The target is a TNase-like domain-containing protein from Aminivibrio sp.: MEEAARSGAGLWSRSENRIFNPSQVWSEATVLAGSFVTVRMTLERVEERGRRILLSQGRLTVTAYRNSRTEALLGLRKGDRVTVRGKLVLSPRGCEIPVASFLQVSRDSDG

The starting binder is a nanobody: EVQLVESGGGLVQAGESLRLSCAASGSTSNIVHMGWYRQPPGKQREGVAAILSDGELDYAESVKGRFAISKANAKNTVYLQMNSLRPEDTAVYYCKVYKNKRDYWGQGTQVTVSS

Co-folded model of the target and the binder:
Amino acid sequence: MEEAARSGAGLWSRSENRIFNPSQVWSEATVLAGSFVTVRMTLERVEERGRRILLSQGRLTVTAYRNSRTEALLGLRKGDRVTVRGKLVLSPRGCEIPVASFLQVSRDSDG
Amino acid sequence: EVQLVESGGGLVQAGESLRLSCAASGSTSNIVHMGWYRQPPGKQREGVAAILSDGELDYAESVKGRFAISKANAKNTVYLQMNSLRPEDTAVYYCKVYKNKRDYWGQGTQVTVSS
Repeated sequence: MEEAARSGAGLWSRSENRIFNPSQVWSEATVLAGSFVTVRMTLERVEERGRRILLSQGRLTVTAYRNSRTEALLGLRKGDRVTVRGKLVLSPRGCEIPVASFLQVSRDSDG
Repeated sequence: EVQLVESGGGLVQAGESLRLSCAASGSTSNIVHMGWYRQPPGKQREGVAAILSDGELDYAESVKGRFAISKANAKNTVYLQMNSLRPEDTAVYYCKVYKNKRDYWGQGTQVTVSS
């Protein structure tokens, strides 16, 4: 118990380097909520709804308010492989990673 | 095609400064943004700083107040001034250009910060 607790605290620090896929994020959503995560995903949809940009695969949606820092996200297309860093948020409709900047989303080079 | 030439990396002690340079050449019209990413040892590549086409600057929270990105007018050259360096800033630093819905990457330059 004590070693697991200390390992858990150390795992919190090291888990920042873990790469999830959307299925893993969904399966661990309640544990991961509120944490910064790194997710590698293949985009199924790139949408703009009102002032929001939505990048999704499965039950995971990366969301942004459209502005000069996020507009480049609209250059992403269905099928692009991307790595996203951000805070995981649960909502009634699924898992969400709000992002404020294109720096949080990078296209994998061989995507 | 865009070609990127990076320079300025090296070994420094904690608290010191380095300045990285990245010159873009080739088909450089209509560049949407230029910036820097880094890949720490054993970790994923992460965004550091960027200049948008309108001159607006953006920074990762971990480097705000310590790093400054700038651009030489009319040269398509971007600089990253890295002050108050810490061991956790140790990484391969990559220049990136985003143009025509594509990323173009440099080869990377190693920055090592010893304690």

The site includes target F102 and L103 in a helix, S68, R69 and S101 in loops, and R85 and R107 in strands. Numbering is sequential along each chain, not by an antibody scheme. All structures and binding outcomes here are computed, and none has been measured. Each trial edits the reference, the best design so far, initially the starting nanobody.

## Trial 1

Problem: What happens to binding when the binder carries L52W?

Solution: Predicted binding deteriorates. In CDR2, L52 rests against target S68, R69 and F102. With tryptophan no reliable pose emerges, perhaps because its large ring does not fit there.

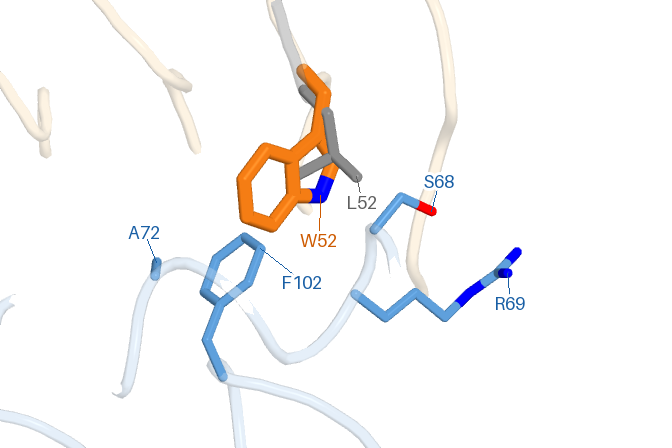
L52W is overlaid on the reference pose, with the old side chain gray, the new one orange and target S68, R69, A72 and F102 blue. Throughout, dashed lines are the polar contacts of just the one model drawn; some don't hold up in repeat predictions, and the text doesn't count them.

## Trial 2

Problem: What happens if we go with Y59T?

Solution: Modelled binding is roughly unchanged, so the reference stays. Either side chain at this CDR2 position only grazes target L103. Binder K101 also comes near the similarly charged target R77, without evident net cost.

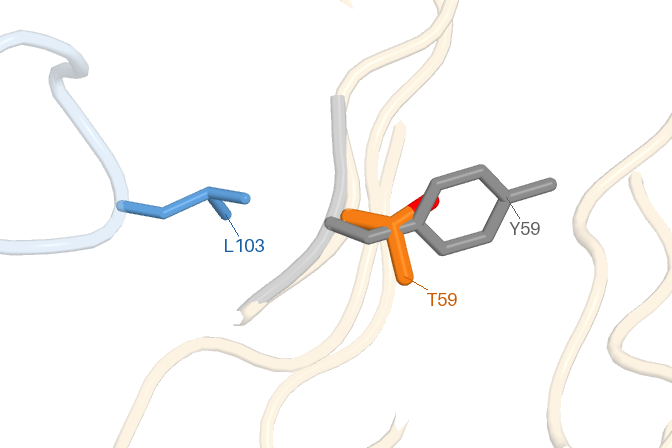
Y59T appears beside target L103, with the old binder overlaid on the new pose.

## Trial 3

Problem: Does L52F make this binder stickier?

Solution: No, it is predicted to be less sticky. Leucine's packing against target S68, R69 and F102 gives way to an uncertain pose. Even a smaller aromatic ring seems a poor substitute.

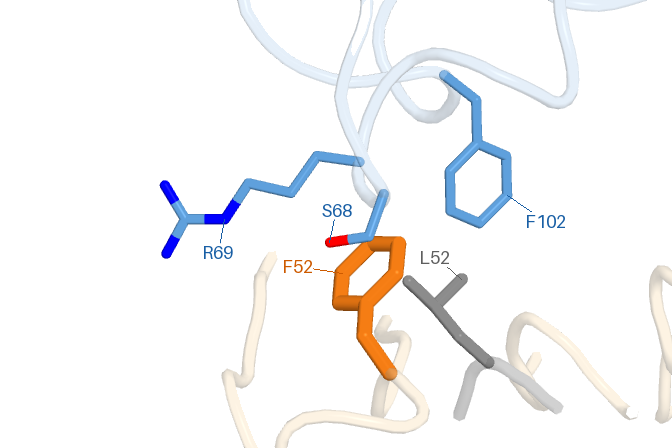
L52F is shown with target S68, R69 and F102.

## Trial 4

Problem: How does predicted affinity change with L52S?

Solution: Predicted affinity falls, and the binder cannot be placed confidently. Small, polar serine probably cannot cover target F102 as leucine does. Since larger residues also lose, both shape and hydrophobicity appear to matter.

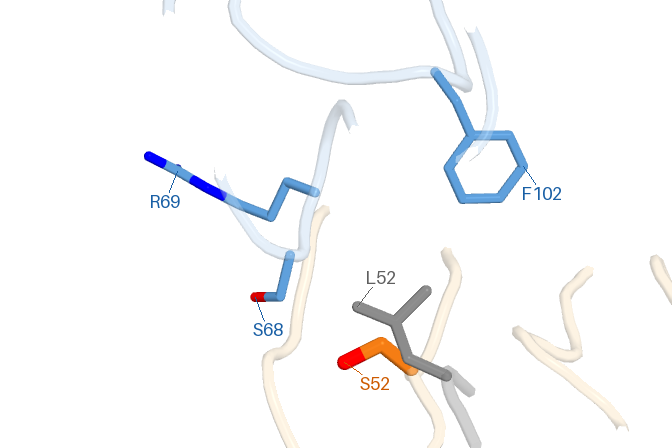
L52S is shown with target S68, R69 and F102.

## Trial 5

Problem: What happens to binding when the binder carries H33Y and D103E?

Solution: Predicted binding improves, and this becomes the reference. In CDR1, Y33 lies against target F102 as histidine did, while E103 in CDR3 keeps the salt bridge to target R107. Tyrosine may offer a broader aromatic face, but the unchanged contacts do not explain the gain or assign it to either edit.

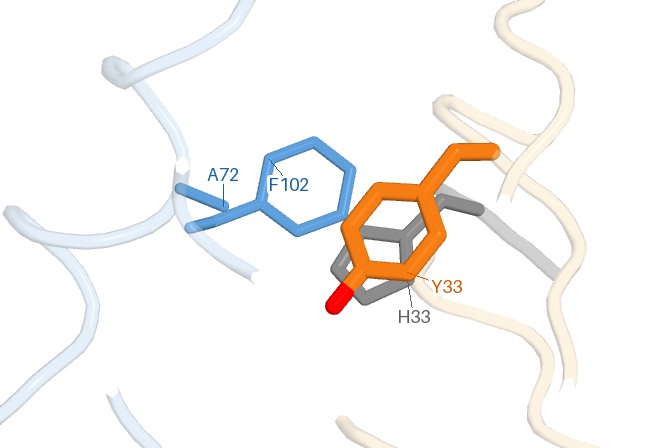
H33Y is shown with target A72 and F102.

## Trial 6

Problem: What happens if we go with Y33F and D58E?

Solution: Modelled binding gets much weaker, with no dependable pose. Binder Y33 loses its hydroxyl beside target F102. In CDR2, D58 had packed against target R69 and L103, forming a salt bridge with R69 and a hydrogen bond with S101. Glutamate may be too long for that arrangement, but either edit could be responsible.

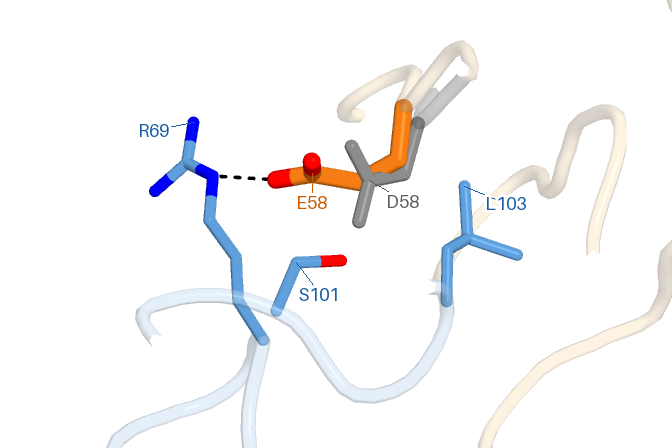
D58E is shown with target R69, S101 and L103.

## Trial 7

Problem: Does Y59P make this binder stickier?

Solution: No, it is predicted to be far less sticky, and its placement is uncertain. Binder Y59 hardly meets target L103, and threonine is tolerated here. Proline, which restricts the backbone and lacks an amide hydrogen, probably distorts this stretch.

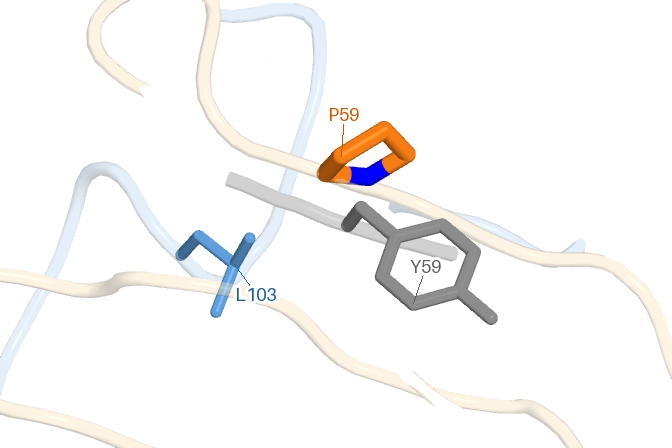
Y59P is shown with target L103.

## Trial 8

Problem: How does predicted affinity change with D58S and Y98F?

Solution: Predicted affinity falls sharply, leaving no trustworthy pose. Serine removes the charge that paired with target R69, while phenylalanine removes the hydroxyl of CDR3's Y98, which lay against target A72. Their effects cannot be separated.

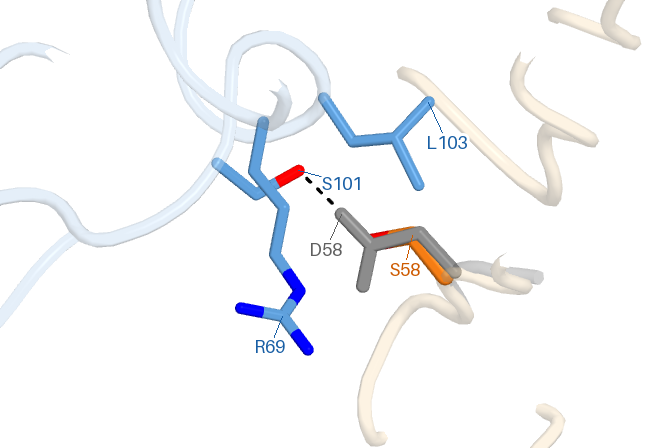
D58S is shown with target R69, S101 and L103.

## Trial 9

Problem: What happens to binding when the binder carries L57G and Y98S?

Solution: Predicted binding deteriorates greatly, and no clear pose emerges. In CDR2, L57 had a backbone hydrogen bond with target R69, and glycine may loosen that segment. Serine removes the ring that met target A72. Either change could matter.

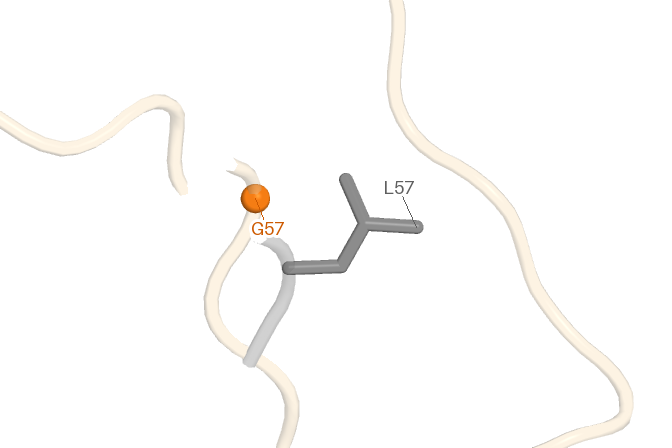
L57G is shown, with no target residue near enough to draw.

## Trial 10

Problem: What happens if we go with L52N and D58T?

Solution: Modelled binding gets much weaker, without a convincing pose. Asparagine puts a polar group where leucine touched target S68 and F102, and threonine cannot form the salt bridge to target R69. Earlier losses at binder position 52 make L52N suspect, but threonine's own effect is unknown.

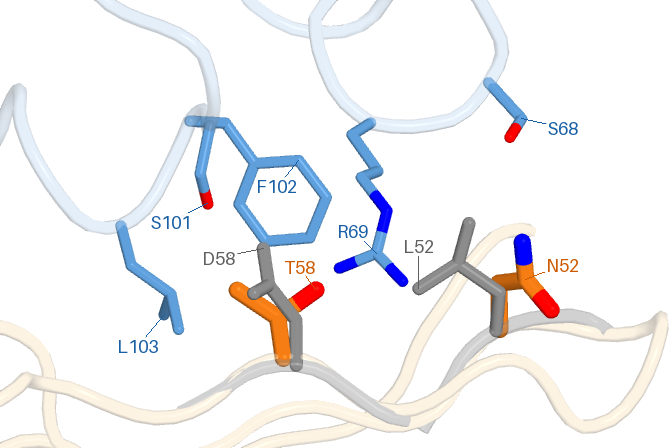
L52N and D58T are overlaid on the reference pose, with target S68, R69, S101, F102 and L103.

## Trial 11

Problem: Does D58V make this binder stickier?

Solution: Yes, it is predicted to be far stickier, and becomes the reference. Valine gives up the salt bridge to target R69 and the hydrogen bond to target S101, yet still packs against R69 and L103. Binder Y33 also gains contact with target A72.

Burying a carboxylate means stripping away its water, a cost that polar bonds may not repay. Valine plausibly better suits the target's leucine and the hydrocarbon stem of its arginine.

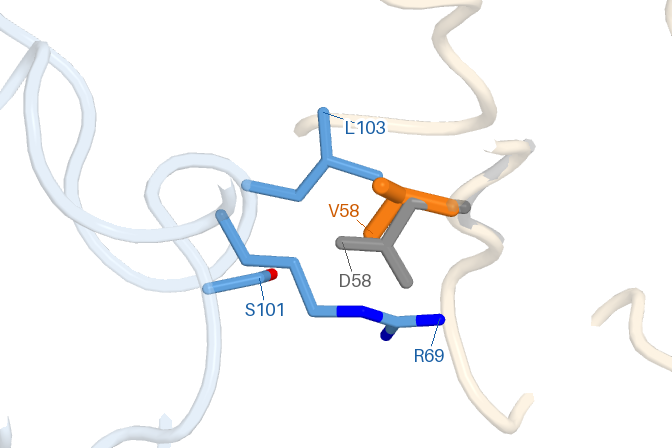
D58V is shown with target R69, S101 and L103.

## Trial 12

Problem: How does predicted affinity change with S53K?

Solution: Predicted affinity holds steady, and the reference stays. Neither serine nor lysine at this CDR2 position makes lasting contact with the target, which probably explains the indifference to charge.

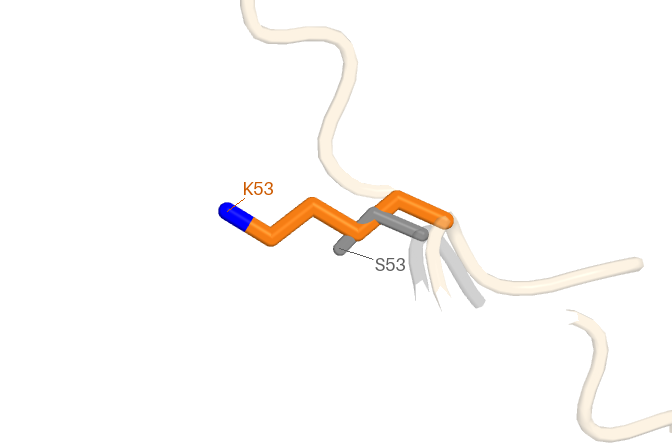
S53K is shown, with no target residue near enough to draw.

## Trial 13

Problem: What happens to binding when the binder carries Y33F and A50V?

Solution: Predicted binding deteriorates greatly, and the pose becomes unreliable. Binder Y33 had touched target A72 and F102, with CDR2's A50 also against F102. Valine may crowd that ring, or the tyrosine hydroxyl may matter. Both trials containing Y33F fare badly, but neither isolates it.

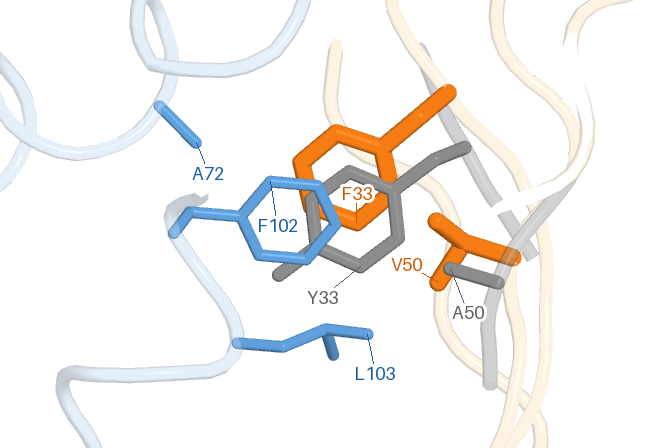
Y33F and A50V are shown with target A72, F102 and L103.

## Trial 14

Problem: What happens if we go with S53K, V58I, Y59V and E103D?

Solution: Modelled binding improves, and all four edits enter the reference. Binder I58 keeps valine's contacts with target R69 and L103 and also reaches S101 and F102. Binder D103 restores a salt bridge to target R107, which E103 by now only brushed. Binder K53 still has no stable partner, and V59, like tyrosine, only skims target L103. The added packing and salt bridge are plausible contributors, though neither is tested alone.

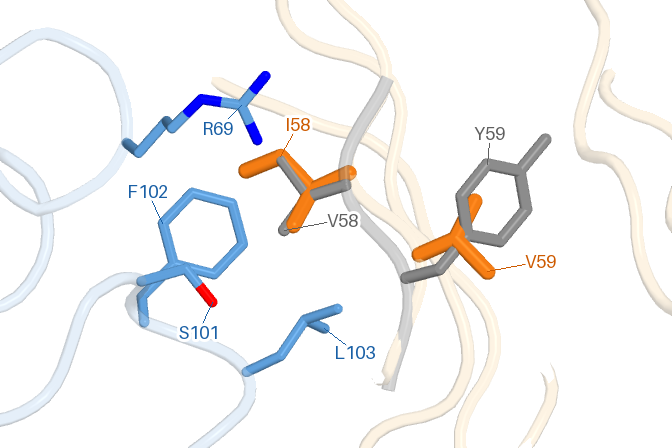
V58I and Y59V are shown with target R69, S101, F102 and L103.

## Trial 15

Problem: Does I58D make this binder stickier?

Solution: No, it is predicted to be far less sticky. Aspartate regains the salt bridge to target R69 and the hydrogen bond to target S101, but loses target F102. Packing also lapses between binder Y33 and target A72, and between binder E46 and target R85. This single edit supports the inference that nonpolar fit outweighs polar bonds here.

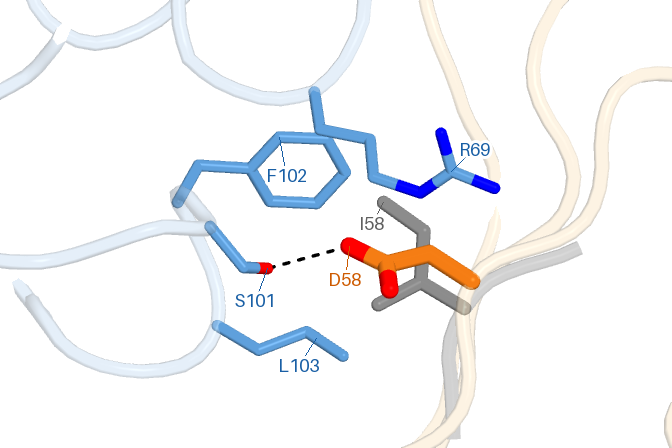
I58D is shown with target R69, S101, F102 and L103.

## Trial 16

Problem: How does predicted affinity change with E56T and I58Y?

Solution: Predicted affinity falls sharply, with no credible pose. In CDR2, E56 had hydrogen-bonded to target S68 and lain against target R69, forming a salt bridge. Threonine removes that charge, while tyrosine may overfill isoleucine's space. Either could account for the loss.

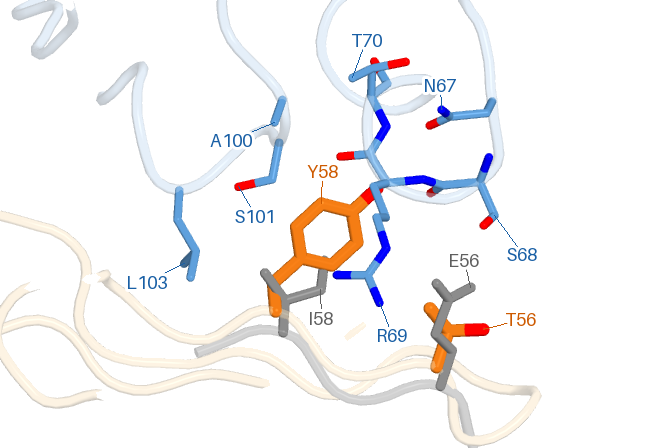
E56T and I58Y are overlaid on the reference pose, with target N67, S68, R69, T70, A100, S101 and L103.

## What the target favors

The best design comes from trial 14 and carries H33Y, S53K, D58I and Y59V relative to the start. Its interface is confidently modelled, and its predicted binding is far better than the starting nanobody's.

Its sequence is: EVQLVESGGGLVQAGESLRLSCAASGSTSNIVYMGWYRQPPGKQREGVAAILKDGELIVAESVKGRFAISKANAKNTVYLQMNSLRPEDTAVYYCKVYKNKRDYWGQGTQVTVSS

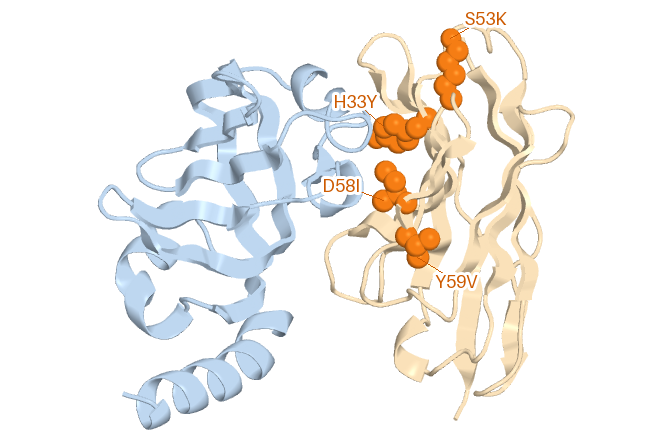
The final complex shows the target in pale blue, the binder in pale orange and side chains differing from the start as orange spheres.

The predictions favor a close, largely nonpolar fit around target F102 and L103. The clearest preferences are valine or isoleucine over aspartate at binder position 58, and leucine at 52. Binder Y33, the small A50 and framework Y37 complete this patch, though their individual contributions are untested.

Around it, the favored design pairs acids with arginines: binder E56 with target R69, framework E46 with target R85, and binder D103 with target R107. Binder Y98 and K101 rest against target A72 and G75, respectively.

Binder positions 53 and 59 appear more tolerant, apart from proline at 59. The predictions also disfavor aromatic residues or serine at 52. Y33F, A50V, E56T, L57G, I58Y and replacements of Y98 deserve caution, although each loses only in combination with another edit.